Designing a nanobody against a Burkholderiaceae antirestriction protein

The target is an antirestriction protein from Burkholderiaceae, possibly a single domain of it: MQGESFLYDWASRLSPEYTRGYWHFFNLSNGGFYAAPEMKGPVEVVYPLNYYDGKMGVEAFGIVVTLYALCHMAEIYGDDRYIARYHALRAFALQHPEQAEIFRAID

The starting nanobody, numbered sequentially along its chain, is: QVQLVESGGGLVQAGGSLRLSCAVSGRTSIIDNVGWFRQAPGKEREFVATIDWSEGSTLYADSVKGRFTISRDTAKNMVFLQMNSLKIEDTALYYCAVKLLLFGRLPYRPEVYRYWGQGTQVTVSS

Modelled complex:
Amino acid sequence: MQGESFLYDWASRLSPEYTRGYWHFFNLSNGGFYAAPEMKGPVEVVYPLNYYDGKMGVEAFGIVVTLYALCHMAEIYGDDRYIARYHALRAFALQHPEQAEIFRAID
Amino acid sequence: QVQLVESGGGLVQAGGSLRLSCAVSGRTSIIDNVGWFRQAPGKEREFVATIDWSEGSTLYADSVKGRFTISRDTAKNMVFLQMNSLKIEDTALYYCAVKLLLFGRLPYRPEVYRYWGQGTQVTVSS
Repeated sequence: MQGESFLYDWASRLSPEYTRGYWHFFNLSNGGFYAAPEMKGPVEVVYPLNYYDGKMGVEAFGIVVTLYALCHMAEIYGDDRYIARYHALRAFALQHPEQAEIFRAID
Repeated sequence: QVQLVESGGGLVQAGGSLRLSCAVSGRTSIIDNVGWFRQAPGKEREFVATIDWSEGSTLYADSVKGRFTISRDTAKNMVFLQMNSLKIEDTALYYCAVKLLLFGRLPYRPEVYRYWGQGTQVTVSS
């Protein structure tokens, strides 16, 4: 997937604990994907626009970062394939063990 | 990106009606909500109404409930604000605004809206 800089920028924006490092990419059977950084959890996540200040596992953090990056890329590049990937990842997130924290951070 | 053009403002007597229109152009697939805000001279911008672009669900400020109706036509990329029983206090510059997917929650807050129109003036006289 293009736009790795969007992932790094959103990770930095959302977590004071994030530092540069390696990212793992995961394809989903519904056509979506997410990326997650190699770091130790739980990860502190703060997003004032959603009144969110909480902690989540690294996988959940990666999903949140990827959702924001996809929406941002859809705006910037004008490619509805990013929105399609966003909806696919959001559907996967509804079944995630940490779905409550994920949706608190994005909704 | 997304562009917004308001129309339909004007001068109206108290108790009258106006219908505002907002033409939305550009990439509508990234739109979450389209809202109306207003700003009177010397006051801060305040929320009026918002509509979910895809589902059509609505939210209104208490000051306009029962008098104003927001609606949208996604086929024509239009959003409307029907304003009935107008009061002098409704006098303001009315703005249409777009909130994108994921960029903030609670769509009554102006800070979560990314794109704004130029505004259309509504003046209610006694």

The structures and binding effects described here may be plausible, but all are computed and none is measured.

The first round makes two replacements in the binder's CDR3, leucine 100 to phenylalanine and leucine 102 to phenylalanine. Leu100 rests against target Glu75, while Leu102 nestles among target Leu67, Tyr68, Cys71, Tyr86 and Ile106. The variant ranks far lower than the starting design, which remains the baseline. No reliable pose emerges. The rigid rings may be too bulky for this largely helical surface, though either could be responsible.

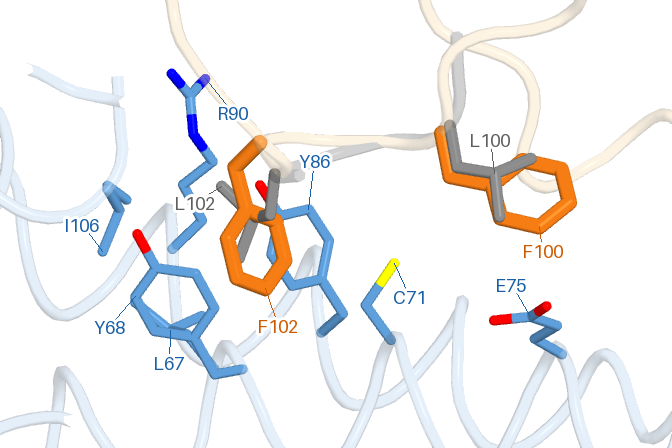
Leucines 100 and 102 to phenylalanine near target Tyr68, Cys71, Glu75 and Tyr86, with old side chains gray, new ones orange and target residues blue. Dashes in these pictures mark polar contacts in a single prediction; the discussion ignores those that don't recur across predictions.

Round two changes arginine 109 to tyrosine and tyrosine 115 to asparagine, both in CDR3. Arg109 hydrogen-bonds to target Tyr51 and the Leu49 backbone, and Tyr115 to target Glu75. Predicted affinity is much lower, and the pair is dropped. The binder cannot be placed with confidence. Losing the arginine's long reach to its partners is a possible cause, but the replacements are not separated.

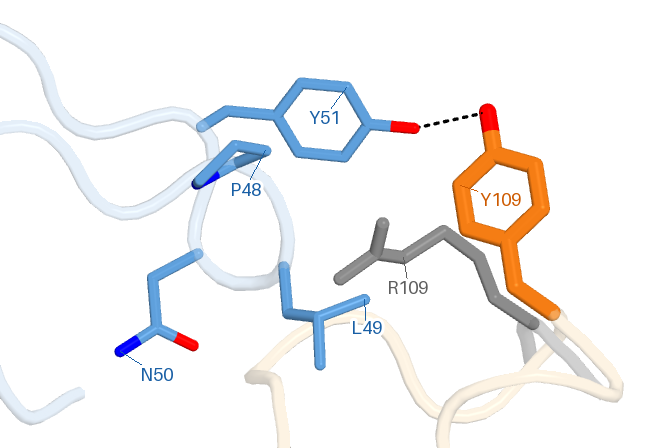
Arginine 109 to tyrosine, beside target Leu49, Asn50 and Tyr51.

Round three tries leucine 100 to tyrosine alone, at the residue lying against target Glu75. This is expected to hurt, so the leucine stays. The pose is uncertain. Although a hydroxyl could bond to the glutamate, the result suggests there is little room for a ring here.

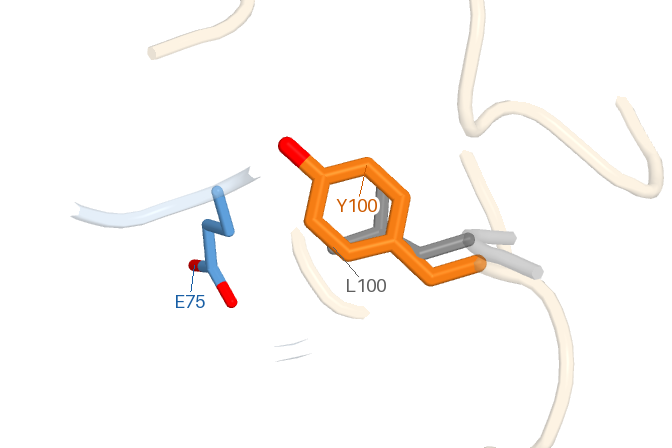
Leucine 100 to tyrosine, with target Glu75.

Next comes leucine 101 to aspartate, at a CDR3 residue that only grazes target Cys71, Ile83 and Tyr86. The design ranks lower and is set aside. With no dependable pose to inspect, a reasonable inference is that a carboxylate is costly to strip of water beside these mostly nonpolar side chains.

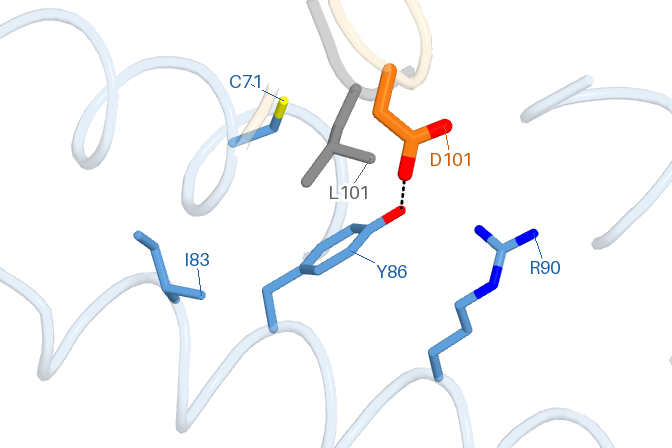
Leucine 101 to aspartate, near target Cys71, Ile83, Tyr86 and Arg90.

Round five changes arginine 114 to glutamate, at the CDR3 residue that forms a salt bridge with target Glu75. By the score it is far inferior, and the baseline stands. The model settles on no clear arrangement, probably because an attractive pair of charges has become a repulsive one.

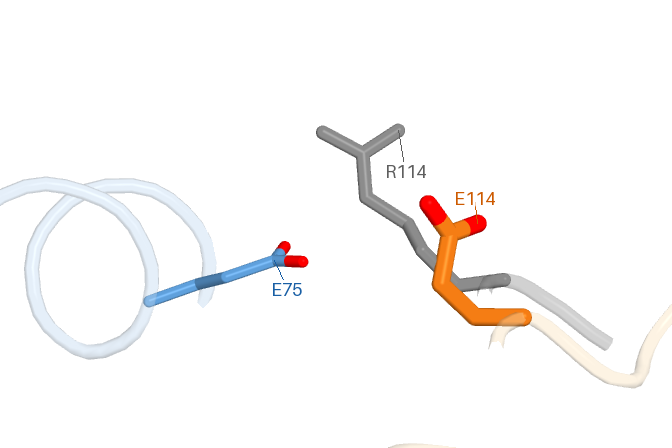
Arginine 114 to glutamate, with target Glu75.

Round six combines leucine 100 to histidine with glutamate 111 to methionine. Leu100 contacts target Glu75, and Glu111, also in CDR3, just brushes target Leu49. The modelled interface deteriorates sharply, and neither replacement is kept. Again the placement is unreliable. Another ring at 100 fits the idea of crowding, but the methionine may contribute too.

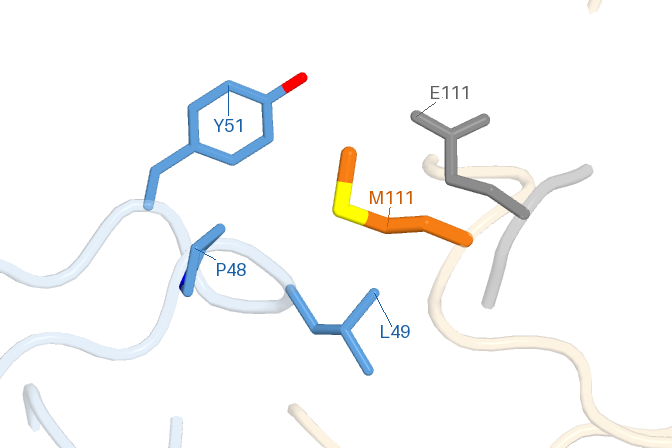
Glutamate 111 to methionine, near target Pro48, Leu49 and Tyr51.

Round seven pairs arginine 27 to tyrosine in CDR1 with glycine 104 to alanine in CDR3. Arg27 leans on target Gly78, and Gly104 makes only glancing contact with target Tyr47, Leu49 and Asn50. The modelled interface improves, and this becomes the baseline. Tyr27 lies along target Ala74, Gly78, Asp79 and Asp80, hydrogen-bonding to the backbone of both aspartates and the Asp80 side chain. Ala104 meets target Leu49 and Asn50, while binder Ile30 shifts from Ala74, Glu75 and Ile83 to Cys71. A flat ring with a hydroxyl seems well suited to the exposed target loop, though the alanine may share the credit.

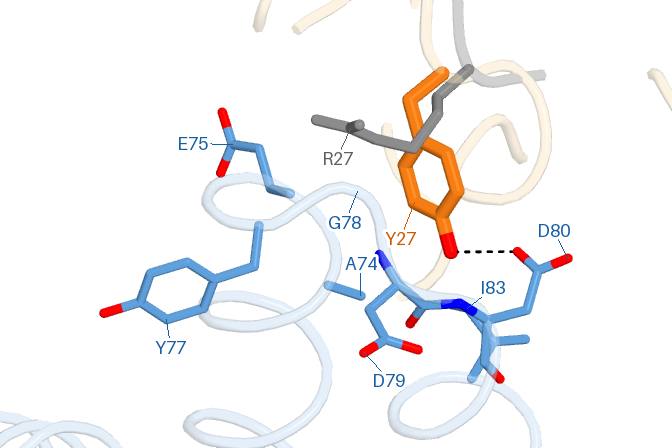
Arginine 27 to tyrosine, by target Ala74, Gly78, Asp79 and Asp80.

Round eight takes tyrosine 27 to histidine, altering the residue bonded to that loop. Predicted affinity is lower, so Tyr27 is retained. His27 still hydrogen-bonds to target Asp80 and adds a bond to the Ala74 backbone, but loses the backbone bonds to Asp79 and Asp80. Binder Ile30 returns to its earlier partners. Tyrosine's greater reach probably matters.

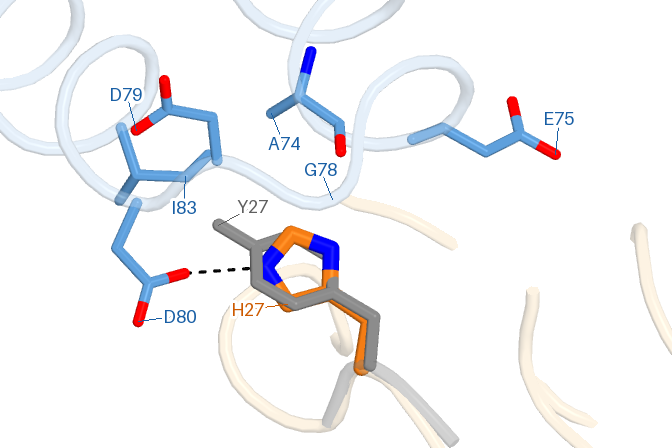
Tyrosine 27 to histidine, near target Ala74, Gly78, Asp79 and Asp80.

Round nine changes phenylalanine 103 to valine and arginine 105 to isoleucine in CDR3. In this baseline, Phe103 touches target Trp10 and Tyr68, while Arg105 lies against target Asp107 and bonds through its backbone to Asn50. The pair ranks lower and is not adopted. Ile105 preserves those contacts, whereas Val103 trades the aromatic packing for a backbone hydrogen bond to target Tyr47. The missing ring could explain the drop, as could the loss of positive charge near Asp107.

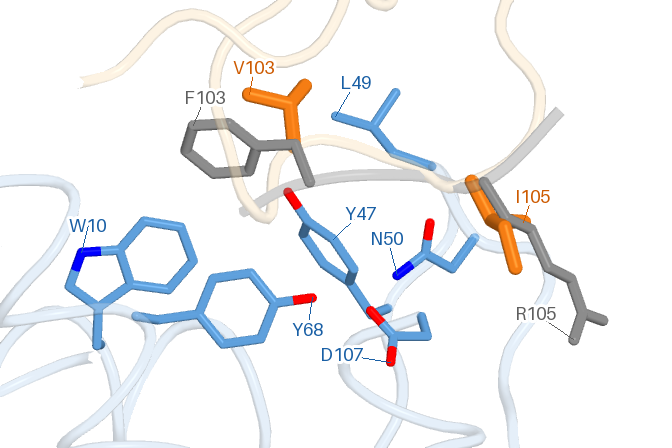
Phenylalanine 103 to valine and arginine 105 to isoleucine, among target Trp10, Tyr47, Asn50, Tyr68 and Asp107.

Round ten makes leucine 100 to glycine and arginine 114 to lysine. Both old residues meet target Glu75, one by packing and the other by a salt bridge. The result is superior by the score, and both replacements enter the baseline. Lys114 keeps the salt bridge and also rests against Glu75, while Gly100 has no lasting target contact. Binder Leu101 now presses on target Cys71 and Tyr86, and binder Phe103 reaches Tyr47, although binder Tyr27, Ile30 and Leu102 give up some packing. Glycine may let CDR3 settle differently, but its effect cannot be separated from the lysine's.

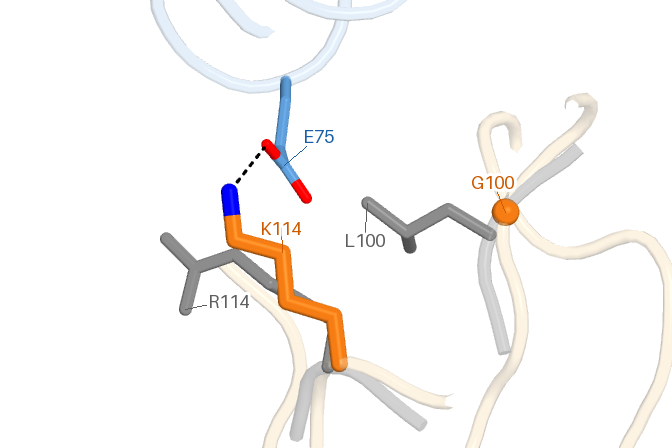
Leucine 100 to glycine and arginine 114 to lysine, with target Glu75.

Round eleven is tyrosine 115 to phenylalanine, removing the hydroxyl from a residue that hydrogen-bonds to target Glu75. Predicted affinity is essentially unchanged, and the baseline keeps its tyrosine. Phe115 makes no consistent contact with the target, so that bond appears dispensable, perhaps because Lys114 already engages Glu75.

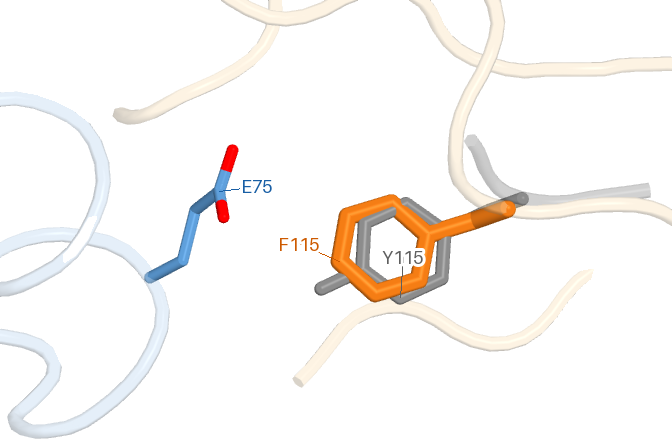
Tyrosine 115 to phenylalanine, with target Glu75.

In round twelve the replacements are isoleucine 30 to asparagine and lysine 114 to arginine. Ile30, in CDR1, sits against target Ala74 and Glu75, and Lys114 pairs with Glu75. Together they are expected to hurt considerably, and both are discarded. No trustworthy pose results. A polar amide may suit the helix face poorly, or arginine may fit this baseline less well than lysine.

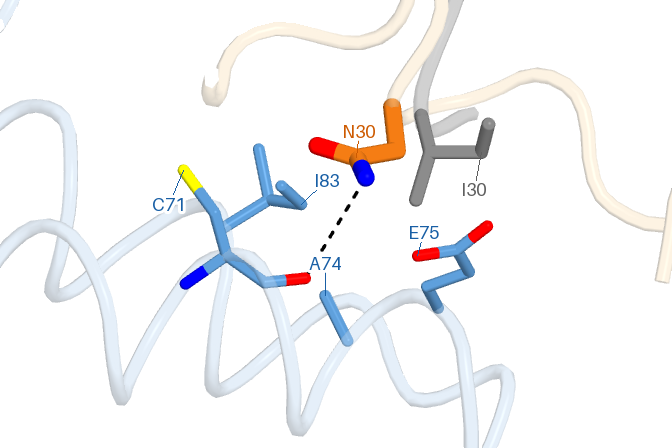
Isoleucine 30 to asparagine, near target Cys71, Ala74, Glu75 and Ile83.

Round thirteen changes tyrosine 27 to glutamate and phenylalanine 103 to asparagine. Tyr27 bonds to target Asp79 and Asp80. Binder Phe103 by now lies among target Tyr47, Leu49, Asn50, Tyr68, Ile106 and Asp107, with a backbone hydrogen bond to Ile106. The variant ranks far lower, leaving the baseline intact. Its pose is unresolved, but both replacements look costly: glutamate brings negative charge to an acidic loop, and asparagine offers little nonpolar surface.

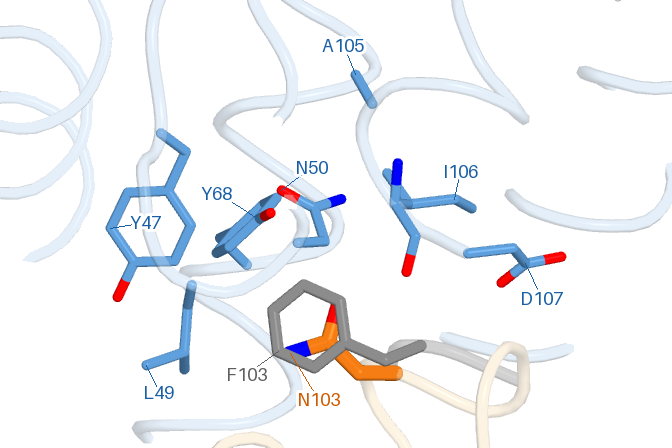
Phenylalanine 103 to asparagine, laid onto the earlier design's pose among target Tyr47, Leu49, Tyr68 and Ile106.

Round fourteen combines phenylalanine 103 to histidine, in the pocket by target Tyr47 and Tyr68, with tyrosine 115 to phenylalanine, beside target Glu75. The modelled interface deteriorates greatly, and the pair is rejected. His103 keeps the backbone bond and much of the packing, but no longer lies against Ile106 or Asp107. Binder Ala104 and Arg105 also lose contacts with target Asp107, and Phe115 again sits free of the target. Since Phe115 alone makes little difference, the smaller, more polar histidine is the likely cause.

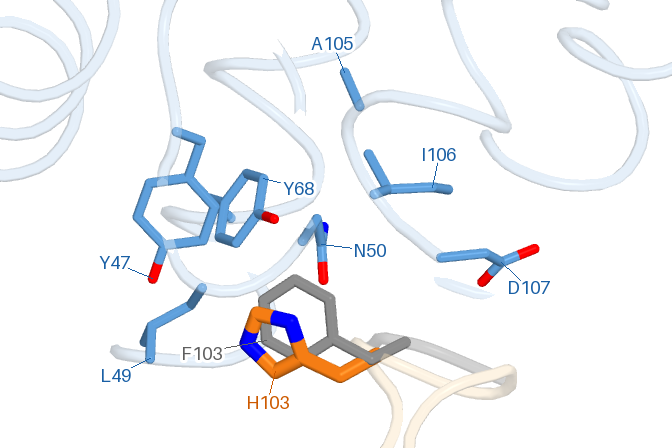
Phenylalanine 103 to histidine, among target Tyr47, Leu49, Tyr68, Ile106 and Asp107.

Round fifteen makes tyrosine 27 to arginine and lysine 114 to arginine, restoring the starting residues at the contacts with target Asp79, Asp80 and Glu75. Predicted affinity falls steeply, so the baseline holds. There is no convincing pose. Either reversal could be responsible, but positive charge alone does not seem enough to satisfy these acidic sites.

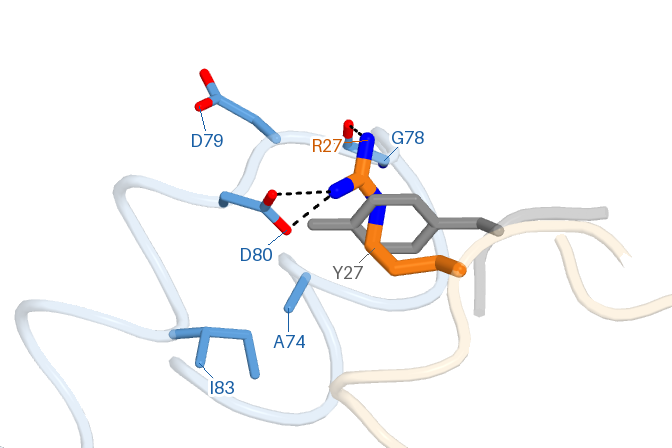
Tyrosine 27 to arginine, near target Gly78, Asp79 and Asp80.

Round sixteen tries tyrosine 27 to leucine, on the target's Gly78 to Asp80 loop, with phenylalanine 103 to tyrosine, in the pocket by target Tyr68 and Ile106. The design is far inferior by the score and goes no further. Its placement is doubtful. Leucine cannot supply the side-chain hydrogen bonds of Tyr27, and a hydroxyl at 103 may crowd the pocket, with their shares unknown.

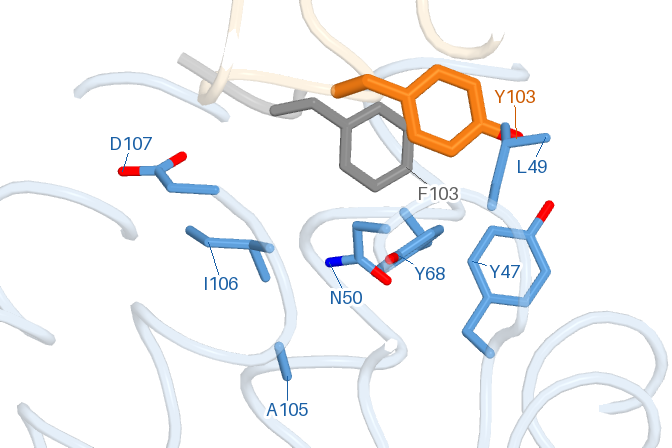
Phenylalanine 103 to tyrosine, laid onto the earlier design's pose among target Tyr47, Tyr68, Ile106 and Asp107.

Round seventeen changes tyrosine 115 to arginine, at the hydrogen bond to target Glu75. It ranks about level with the baseline, which is retained. Despite its complementary charge, Arg115 forms no stable contact, reinforcing the impression that this position contributes little.

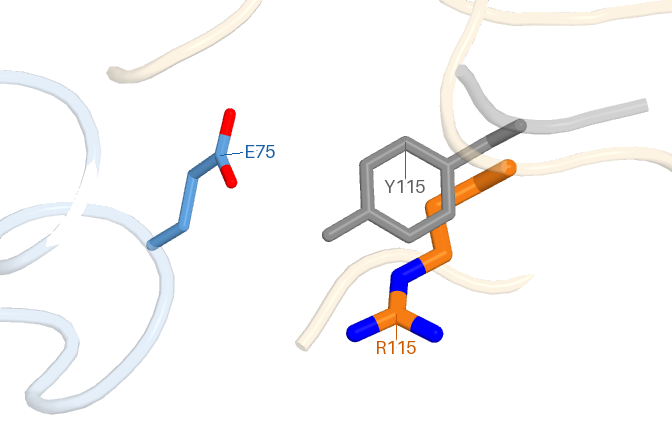
Tyrosine 115 to arginine, with target Glu75.

Round eighteen takes alanine 104 to arginine. In this baseline Ala104 touches target Asp107 and hydrogen-bonds to it through the backbone. The replacement is expected to help and is kept. Arg104 preserves both interactions but also comes close to the like charge of target Arg90. The contacts do not explain the gain, though extra positive charge may suit a target that is acidic overall.

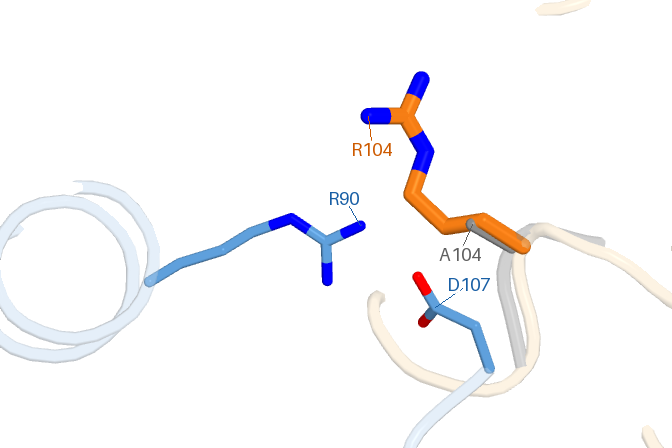
Alanine 104 to arginine, with target Arg90 and Asp107.

This last variant is the best overall. Carrying Tyr27, Gly100, Arg104 and Lys114, it ranks far higher than the start and has a confidently predicted interface.

Its sequence is: QVQLVESGGGLVQAGGSLRLSCAVSGYTSIIDNVGWFRQAPGKEREFVATIDWSEGSTLYADSVKGRFTISRDTAKNMVFLQMNSLKIEDTALYYCAVKGLLFRRLPYRPEVYKYWGQGTQVTVSS

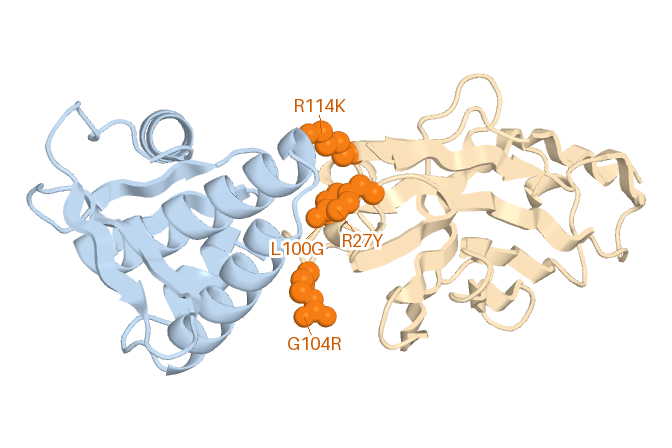
The final complex, with the target pale blue, the binder pale orange and side chains that differ from the start as orange spheres.

For this target, the predictions favor a nonpolar CDR3 core flanked by polar anchors. Binder Leu101 and Leu102 cover the helical surface around target Tyr68, Cys71, Ile83 and Tyr86, and binder Phe103 occupies the pocket by Tyr47, Leu49, Tyr68 and Ile106. In CDR1, tyrosine is preferred at 27 for packing and hydrogen bonding along target Gly78 to Asp80, with Ser29 and Ile30 alongside. Target Glu75 calls for a positive residue at 114, with lysine best supported in company with Gly100. Arginine is favored at 104, beside binder Arg105 at target Asp107, and binder Arg109 is worth keeping at target Leu49 and Tyr51. Position 115 tolerates phenylalanine or arginine without predicted gain.

The predictions argue against rings at 100, acidic residues at 101 or 114, and histidine at 27. Every departure from Phe103 also ranks lower, as do Glu27, Leu27, Asn30, Phe102 and Tyr109, but these appear only in paired replacements, so those warnings are less certain.